Biochemist: The target is a Cro/CI family transcriptional regulator from Pseudomonadota, possibly a single domain of it, and the binder is an antibody Fv.

The target sequence is: MNEAINSAATAAGGQSALARLLGIKPPTVNQWVKGTRAVPARFCPDIEAATGVPCEELRPDVNWAVLRGGRGVGHD

The starting design is: VH: QVQLQESGPGLVKPSQTLSLTCSFSGFSLSSKYTLWGWIRQPSGKGLEWLAYIHFVDIKVYNPSLKSRLTISKDTSKNQVSLKITSVTAADTAVYFCARGRGNRFDYWGQGTLVTVSS VL: DIQMTQSTSSLSASVGDRVTITCRASQRISKNLAWYQQKPGKAVKLLIYYASTLQSGVPSRFSGSGSGTDYTLTISSLQQEDFATYFCQQNYNQPWTFGQGTKLEIK

The two are predicted to dock like this:
């Protein structure tokens, strides 16, 4: 049930493509997509850089405000 | 400054192979998470994505054109190339190269017109 | 392939108007959508990515919204330099596809 990481893998050209972009093994990405492992918070910025899927979608339980340059989430 | 410049033949006869080159300055083709794409726009029409190549040489092609397309990159020359075989009048368009960061095209060239005509 | 439809091919408006341009995907794309501005003789510019995130250097009068299949680009106070053609693009699934474009003409 990890739609965000599945979307990231699809945008990259598949799970193996995403793994190659990140420098990790394809089974790791498969575990993220299947939901047997959570996407580690430390990978989320790289996944966003590679695919455009935001950290907030990949790990909504993590506070990403520091990554966003301190502009605050609640105001444009 | 990041700059992209398309180079192409201007005029190509039907059935020939169209060859396009995109030259880059201001960054490396090996920059992490970059991809290099080709998009075309026939006169008065919308944009059609053709292909892109990732910094790690993963190639992706528009399936409607895949049998006629070849994308490649030359990191020593900072160039990306596209070939389209067996061209027809339907391939007449402005051809753009663009740099992307995984999901969007943040730098584009100004385009080069290619006309397919007898 | 995911089809992107911009139902309005051209739109006329005056400087100072609020303008909304729409884009509809043939399936759910989970906000994986970008907006581009094309002016004659100029390089295409990225305006918005991930449906609502403003690209660096783009004026704040541009905004994006939407979810599922329906997305919008809004220009809150139209300026003379905003005369252009605007394209949406999905990056949810390969091949990446573009809308047909909406030409914005300033009266």
């Amino acid at each position: 049930m990890n739609e965000a990481i599945n979307s990231a893998a699809t945008a990259a050209g598949g799970q193996s493509a995403l793994a190659r972009l990140l420098g990790i093994k394809p089974p790791t990405v498969n575990q993220w997509v299947k939901g047997t492992r959570a996407v580690p918070a430390r990978f989320c910025p790289d996944i966003e850089a590679a695919t455009g899927v935001p950290c907030e979608e990949l790990r909504p339980d993590v506070n990403w405000a520091v990554l966003r340059g301190g502009r605050g989430v609640g105001h444009d | 400054q990041v700059q992209l410049q398309e180079s192409g033949p201007g005029l190509v006869k039907p059935s020939q192979t169209l060859s396009l080159t995109c030259s880059f300055s201001g960054f490396s083709l090996s920059s992490k998470y970059t991809l290099w794409g080709w998009i075309r726009q026939p006169s008065g029409k919308g944009l059609e994505w053709l292909a892109y190549i990732h910094f790690v040489d993963i190639k992706v092609y528009n399936p409607s054109l895949k049998s006629r397309l070849t994308i490649s990159k030359d990191t020593s020359k900072n160039q990306v190339s596209l070939k389209i075989t067996s061209v027809t009048a339907a391939d007449t368009a402005v051809y753009f190269c663009a740099r992307g960061r995984g999901n969007r095209f943040d730098y584009w060239g100004q385009g080069t017109l290619v006309t397919v005509s007898s | 392939d995911i089809q992107m439809t911009q139902s309005t091919s051209s739109l006329s408006a005056s400087v100072g108007d609020r303008v909304t341009i729409t884009c509809r995907a043939s399936q759910r794309i989970s906000k994986n959508l970008a907006w581009y501005q094309q002016k004659p003789g100029k390089a295409v510019k990225l305006l918005i990515y991930y449906a609502s995130t403003l690209q660096s250097g783009v004026p704040s009068r541009f905004s994006g919204s939407g979810s599922g299949t329906d997305y919008t680009l809004t220009i809150s106070s139209l300026q003379q330099e905003d005369f252009a053609t605007y394209f949406c693009q999905q990056n949810y699934n390969q091949p990446w596809t573009f809308g047909q474009g909406t030409k914005l003409e300033i009266k």

Where does the antibody sit?

Structural biologist: On a largely helical surface that includes target S7 to A11, R20 to L22, and D46 to E57. Every structure here is modelled, and every statement about binding is a prediction from that model rather than a measurement. Numbering is sequential along each chain, with no antibody scheme, and binder residues are marked heavy or light.

Biochemist: What happens with heavy I58->F and heavy N103->R together?

Structural biologist: Heavy I58 in CDR-H2 rests against target R20, and heavy N103 in CDR-H3 grazes target A50 and T51. Predicted affinity falls sharply, so the starting design remains the running best. The antibody cannot be placed reliably, leaving no new contacts to interpret. Either larger side chain might crowd the site, but their effects cannot be separated.

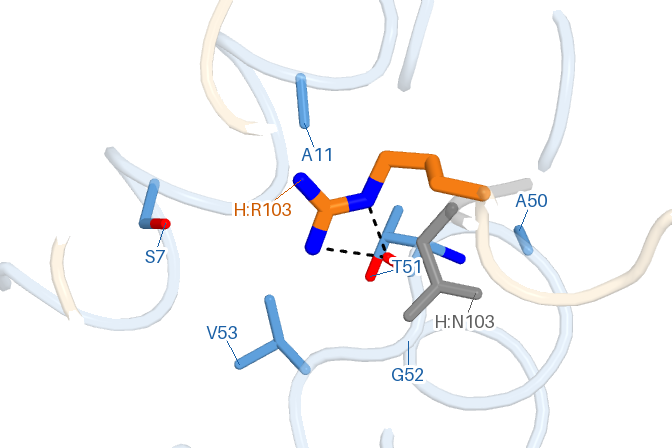
Heavy N103->R is shown with the old side chain in gray, the new one in orange, and target residues including A50, T51 and G52 in blue. Here and below, any dashes link polar atoms that lie close in one sampled model; the text follows the consensus of the predictions, so the two can differ.

Biochemist: What about light Y50->W?

Structural biologist: This CDR-L2 tyrosine lies against target V53, P54 and E57. With tryptophan, predicted affinity is about the same, and tyrosine stays. The new ring covers the same residues, while heavy I58 gains contact with target L21. Either aromatic ring seems able to cover this patch.

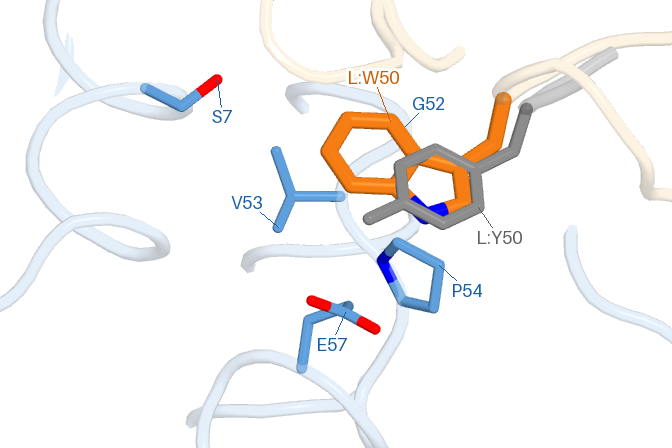
Light Y50->W is shown with target V53, P54 and E57.

Biochemist: And heavy G102->T?

Structural biologist: The glycine, in CDR-H3, only brushes target A49, A50 and T51. The replacement is expected to hurt and is dropped. Threonine contacts target A12 and hydrogen bonds with the backbone of target A50. Heavy R101 also gains a hydrogen bond to the target A49 backbone, and light Y49 meets target G52. These gains do not explain the result, though a branched side chain might strain the loop.

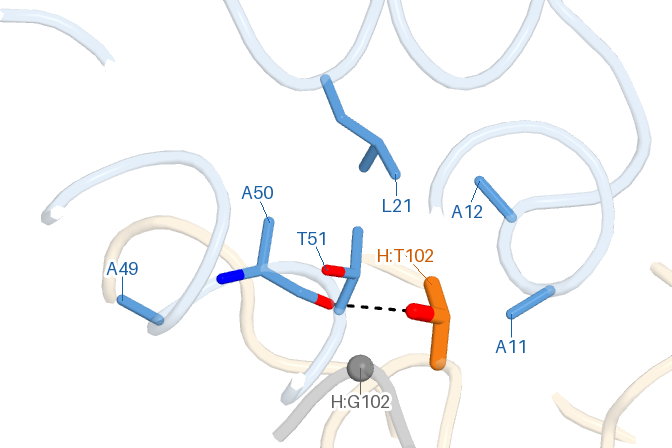
Heavy G102->T appears with target A12, A49, A50 and T51.

Biochemist: How does light Y92->L fare?

Structural biologist: Light Y92 in CDR-L3 has only glancing contact with target T10 and A11. The replacement is computed to be roughly neutral and is not kept. Leucine settles against target T10, but that small nonpolar contact apparently offers no advantage over the ring.

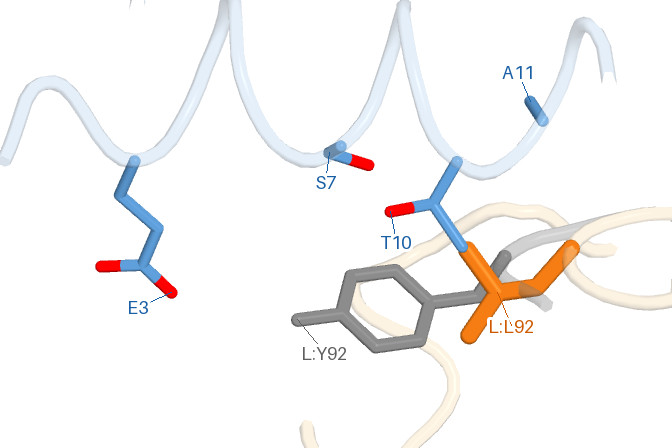
Light Y92->L is drawn with target S7, T10 and A11.

Biochemist: What does light N32->Q do?

Structural biologist: The asparagine, in CDR-L1, hydrogen bonds to target S7. Glutamine is predicted to strengthen binding, and this variant becomes the running best. Its hydrogen bond goes to the backbone of target S7. Glutamine carries the same amide on a side chain one carbon longer, so the extra reach may allow a better bonding geometry.

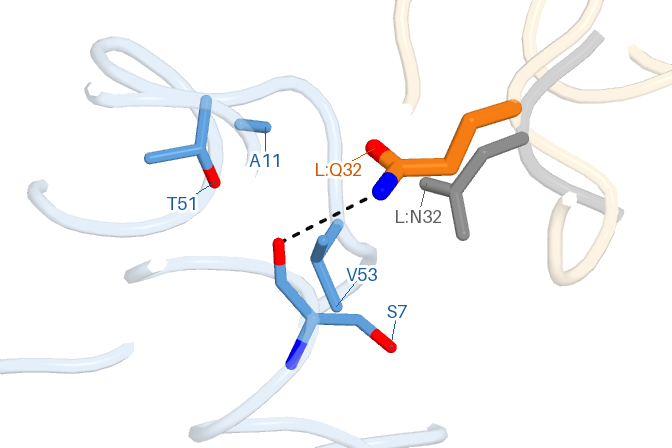
Light N32->Q is shown with target S7, A11, T51 and V53.

Biochemist: What about light T53->K with light P95->E?

Structural biologist: Neither light T53 in CDR-L2 nor light P95 in CDR-L3 has a persistent contact with the target. The pair is computed to be favorable, and both join light Q32 in the running best. The lysine lies against target P54, although it also comes near the like charge of target R68. The glutamate makes no lasting contact, but its neighbor, light Q94, now meets target A12 and G13 and hydrogen bonds to the A12 backbone. Lysine's long hydrocarbon stem may suit the proline ring, and removing light P95 may let CDR-L3 adjust. Neither replacement can be credited alone.

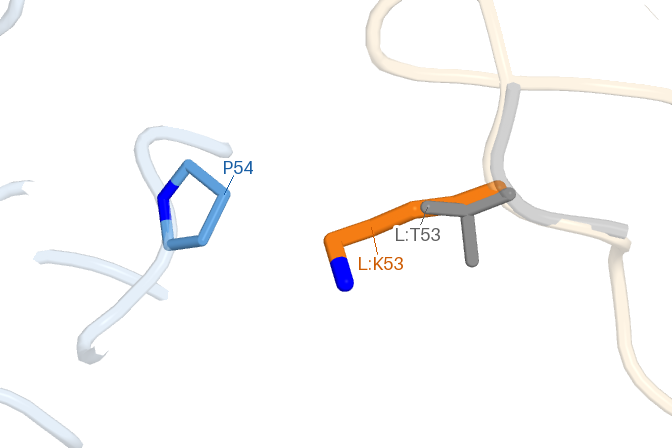
Light T53->K is shown with target P54.

Biochemist: And light N91->V?

Structural biologist: This CDR-L3 asparagine skims target A11 and T51. Predicted affinity hardly moves, so asparagine stays. Valine only grazes target A11, which suggests that neither side chain engages enough surface to matter much.

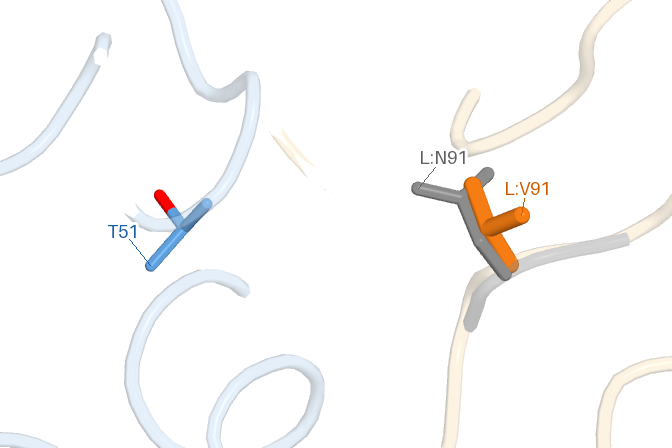
Light N91->V appears with target T51.

Biochemist: What comes of heavy I58->L with heavy G102->D?

Structural biologist: In the running best, heavy I58 lies against target R20 and L21, and heavy G102 shares a backbone hydrogen bond with target A49. The pair is expected to reduce affinity greatly and is discarded. Leucine keeps only a faint contact with target R20. Aspartate retains the backbone bond and adds a bond to the target A49 backbone. Elsewhere, target E57 loses the salt bridge to light K31 and the hydrogen bond to light Y50 that it has in the running best. Poorer packing could contribute, as could a negative charge near target E48, but this variant isolates neither.

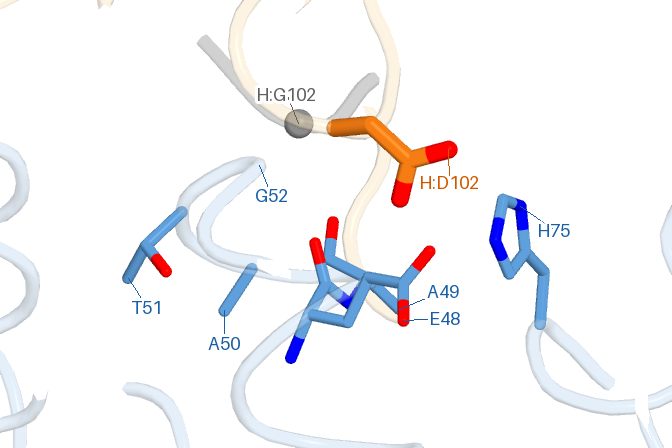
Heavy G102->D is drawn with target E48, A49, A50 and T51.

Biochemist: How about heavy Y33->F?

Structural biologist: Heavy Y33 in CDR-H1 nestles against target L22, D46, A49 and A50. Removing its hydroxyl leaves predicted binding essentially unchanged, and the running best keeps tyrosine. Phenylalanine makes the same contacts, so the ring probably does the work on this mostly nonpolar patch.

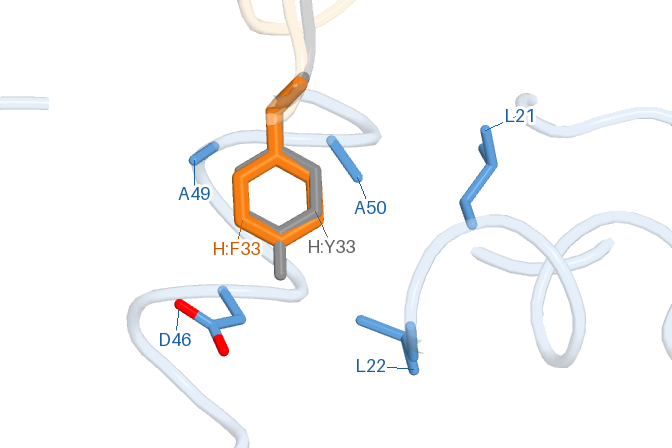
Heavy Y33->F is shown with target L22, D46, A49 and A50.

Biochemist: And light Y50->I?

Structural biologist: The tyrosine covers target V53, P54 and E57 and now also hydrogen bonds to E57. Isoleucine is predicted to weaken binding severely and is not kept. It touches target E48 and P54 instead. Heavy N103 gains contact with target G52 but loses its bond to the target A11 backbone. The salt bridge from light K31 to target E57 also goes, as does the contact of light K53 with target P54. Since tryptophan is tolerated in the earlier variant, the likely need is a broad, flat ring, which may also keep neighboring contacts aligned.

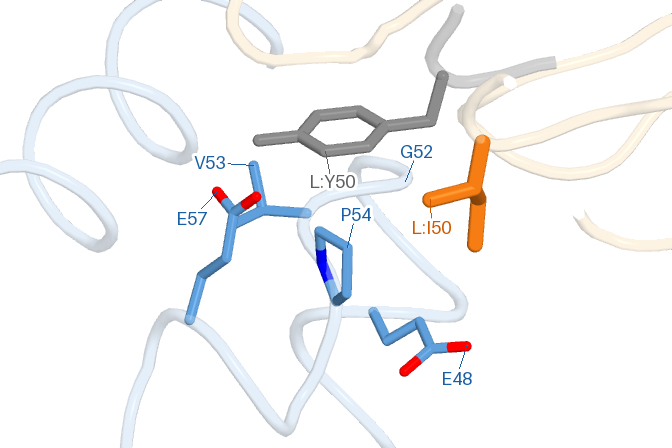
Light Y50->I appears with target E48, V53, P54 and E57.

Biochemist: What happens with heavy F55->G and heavy I58->E?

Structural biologist: Both are in CDR-H2, where heavy F55 brushes target L21 and heavy I58 rests on target R20 and L21. The computed effect is about neutral, and neither is carried forward. Glycine has no stable contact, while glutamate forms a salt bridge with target R20, and heavy K32 gains a hydrogen bond to the target L21 backbone. However, heavy V56 loses its backbone bond to target R20, and target E57 loses its polar links to light K31 and Y50. The gains and losses plausibly cancel.

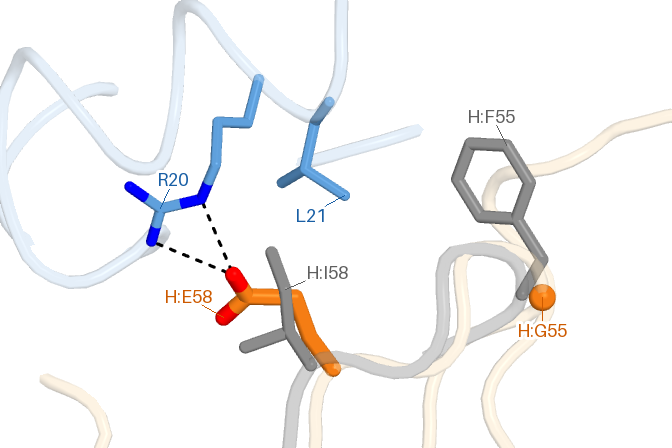
Heavy I58->E and heavy F55->G are shown with target R20 and L21.

Biochemist: What about light N93->W?

Structural biologist: Light N93 in CDR-L3 sits at the fringe of target T10 and A11. Predicted affinity stays level, and the replacement is left out. Tryptophan lies against target T10 and G13, but light Q94 gives up its packing and hydrogen bond at target A12. This looks like a trade between neighbors.

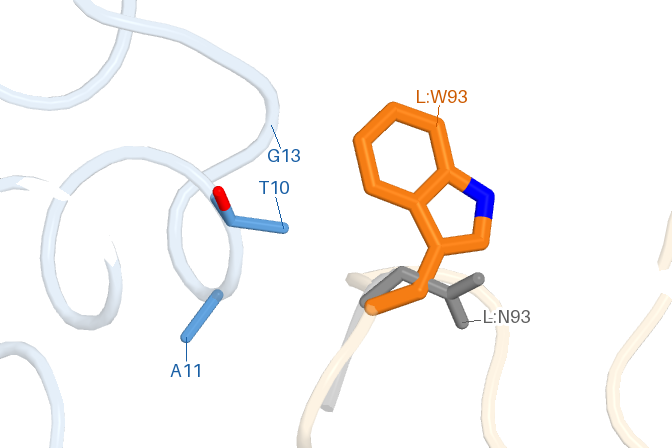
Light N93->W is drawn with target T10, A11 and G13.

Biochemist: And heavy G102->N combined with light Y50->I?

Structural biologist: The glycine has its backbone bond to target A49, and the tyrosine covers target V53, P54 and E57, hydrogen bonding to the last. The combination is computed to be unfavorable, so the running best stands. Asparagine keeps the backbone bond and adds one to the target E48 backbone, while isoleucine touches only target P54. Again heavy N103 loses its bond to target A11, light K31 its salt bridge, and light K53 its packing. The predicted loss is smaller than with light Y50->I alone, so asparagine may partly compensate, though its effect alongside light Y50 is unknown.

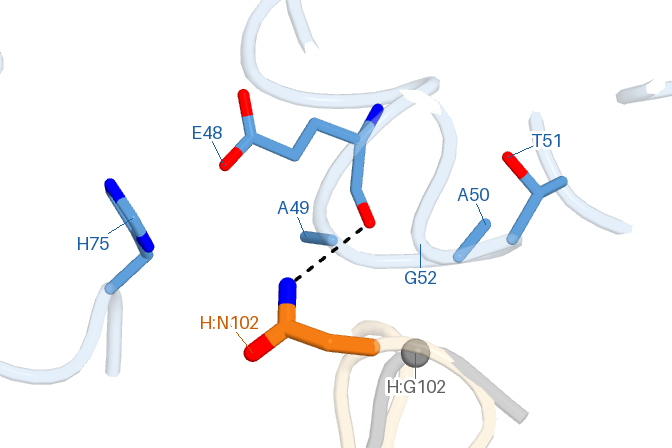
Heavy G102->N is shown with target E48, A49, A50 and T51.

Biochemist: How does light N93->D fare?

Structural biologist: The asparagine makes only marginal contact with target T10 and A11. Aspartate is expected to neither help nor hurt, and is not adopted. It grazes the same residues. Target E57 loses its salt bridge to light K31 and its hydrogen bond to light Y50, which suggests that those links are not decisive.

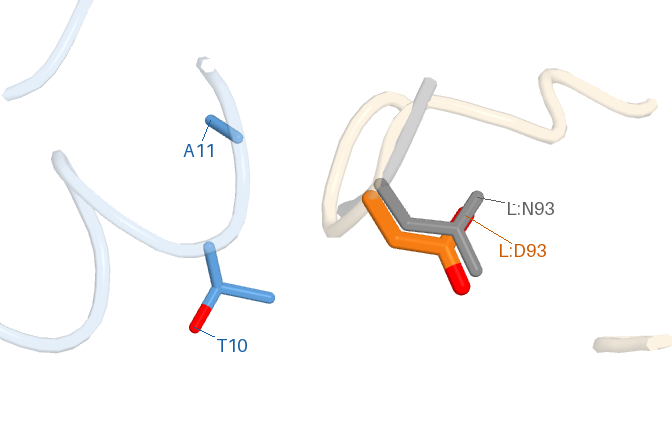
Light N93->D appears with target T10 and A11.

Biochemist: What does light Y49->R do?

Structural biologist: This framework tyrosine, just before CDR-L2, has no consistent contact with the target. Predicted affinity rises with arginine, and the variant becomes the running best. Arginine only brushes target G74, while heavy N103 gains packing against target A11 and light K31 loses its salt bridge to target E57. These contacts do not clearly explain the gain. A positive charge might suit the surroundings of target E48, but the arginine forms no modelled salt bridge.

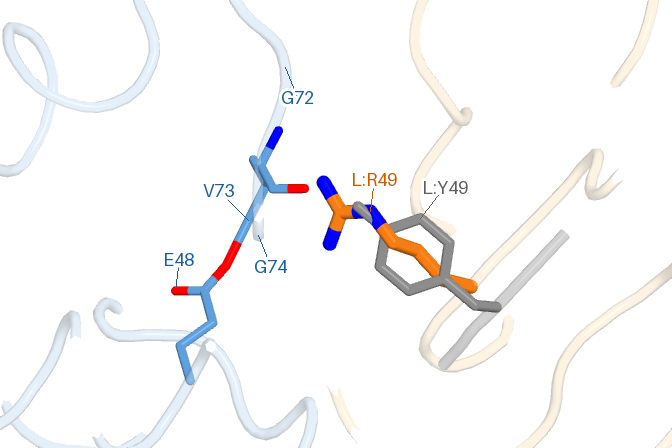
Light Y49->R is drawn with target E48, G72, V73 and G74.

Biochemist: Which design is best overall?

Structural biologist: The one carrying light N32->Q, Y49->R, T53->K and P95->E, with the heavy chain unchanged. Its predicted binding is far stronger than that of the starting design, and its interface is modelled with confidence.

Its sequence is: VH: QVQLQESGPGLVKPSQTLSLTCSFSGFSLSSKYTLWGWIRQPSGKGLEWLAYIHFVDIKVYNPSLKSRLTISKDTSKNQVSLKITSVTAADTAVYFCARGRGNRFDYWGQGTLVTVSS VL: DIQMTQSTSSLSASVGDRVTITCRASQRISKQLAWYQQKPGKAVKLLIRYASKLQSGVPSRFSGSGSGTDYTLTISSLQQEDFATYFCQQNYNQEWTFGQGTKLEIK

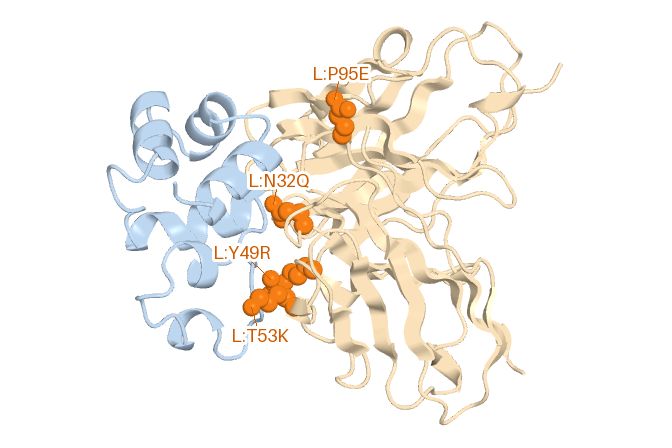
The whole final complex is shown with the target in pale blue, the binder in pale orange, and side chains that differ from the start as orange spheres.

Biochemist: So what does this target want from a binder?

Structural biologist: The predictions favor aromatic rings on two patches: tyrosine or phenylalanine at heavy 33 against target L22, D46, A49 and A50, and tyrosine or tryptophan at light 50 against target P54 and E57. Heavy H54 and I58 cover target L21, with I58 also reaching target R20. Much of the remaining interface recognizes the target's backbone, with heavy G102 bonding to target A49, heavy N103 and light Y92 to target A11, and light Q94 to target A12. Heavy R101 adds a salt bridge to target D76.

The predicted gains come from the light chain: glutamine at 32 to reach target S7, arginine at 49, and lysine at 53 together with glutamate at 95. The replacements tried at light 91 to 93 make little computed difference.

The predictions disfavor isoleucine at light 50 and threonine at heavy 102, where glycine is the best-supported choice although asparagine remains open. They also disfavor heavy I58->F paired with N103->R, and heavy I58->L paired with G102->D. Added contacts alone are a poor guide here, since several variants gain them with no rise in predicted affinity.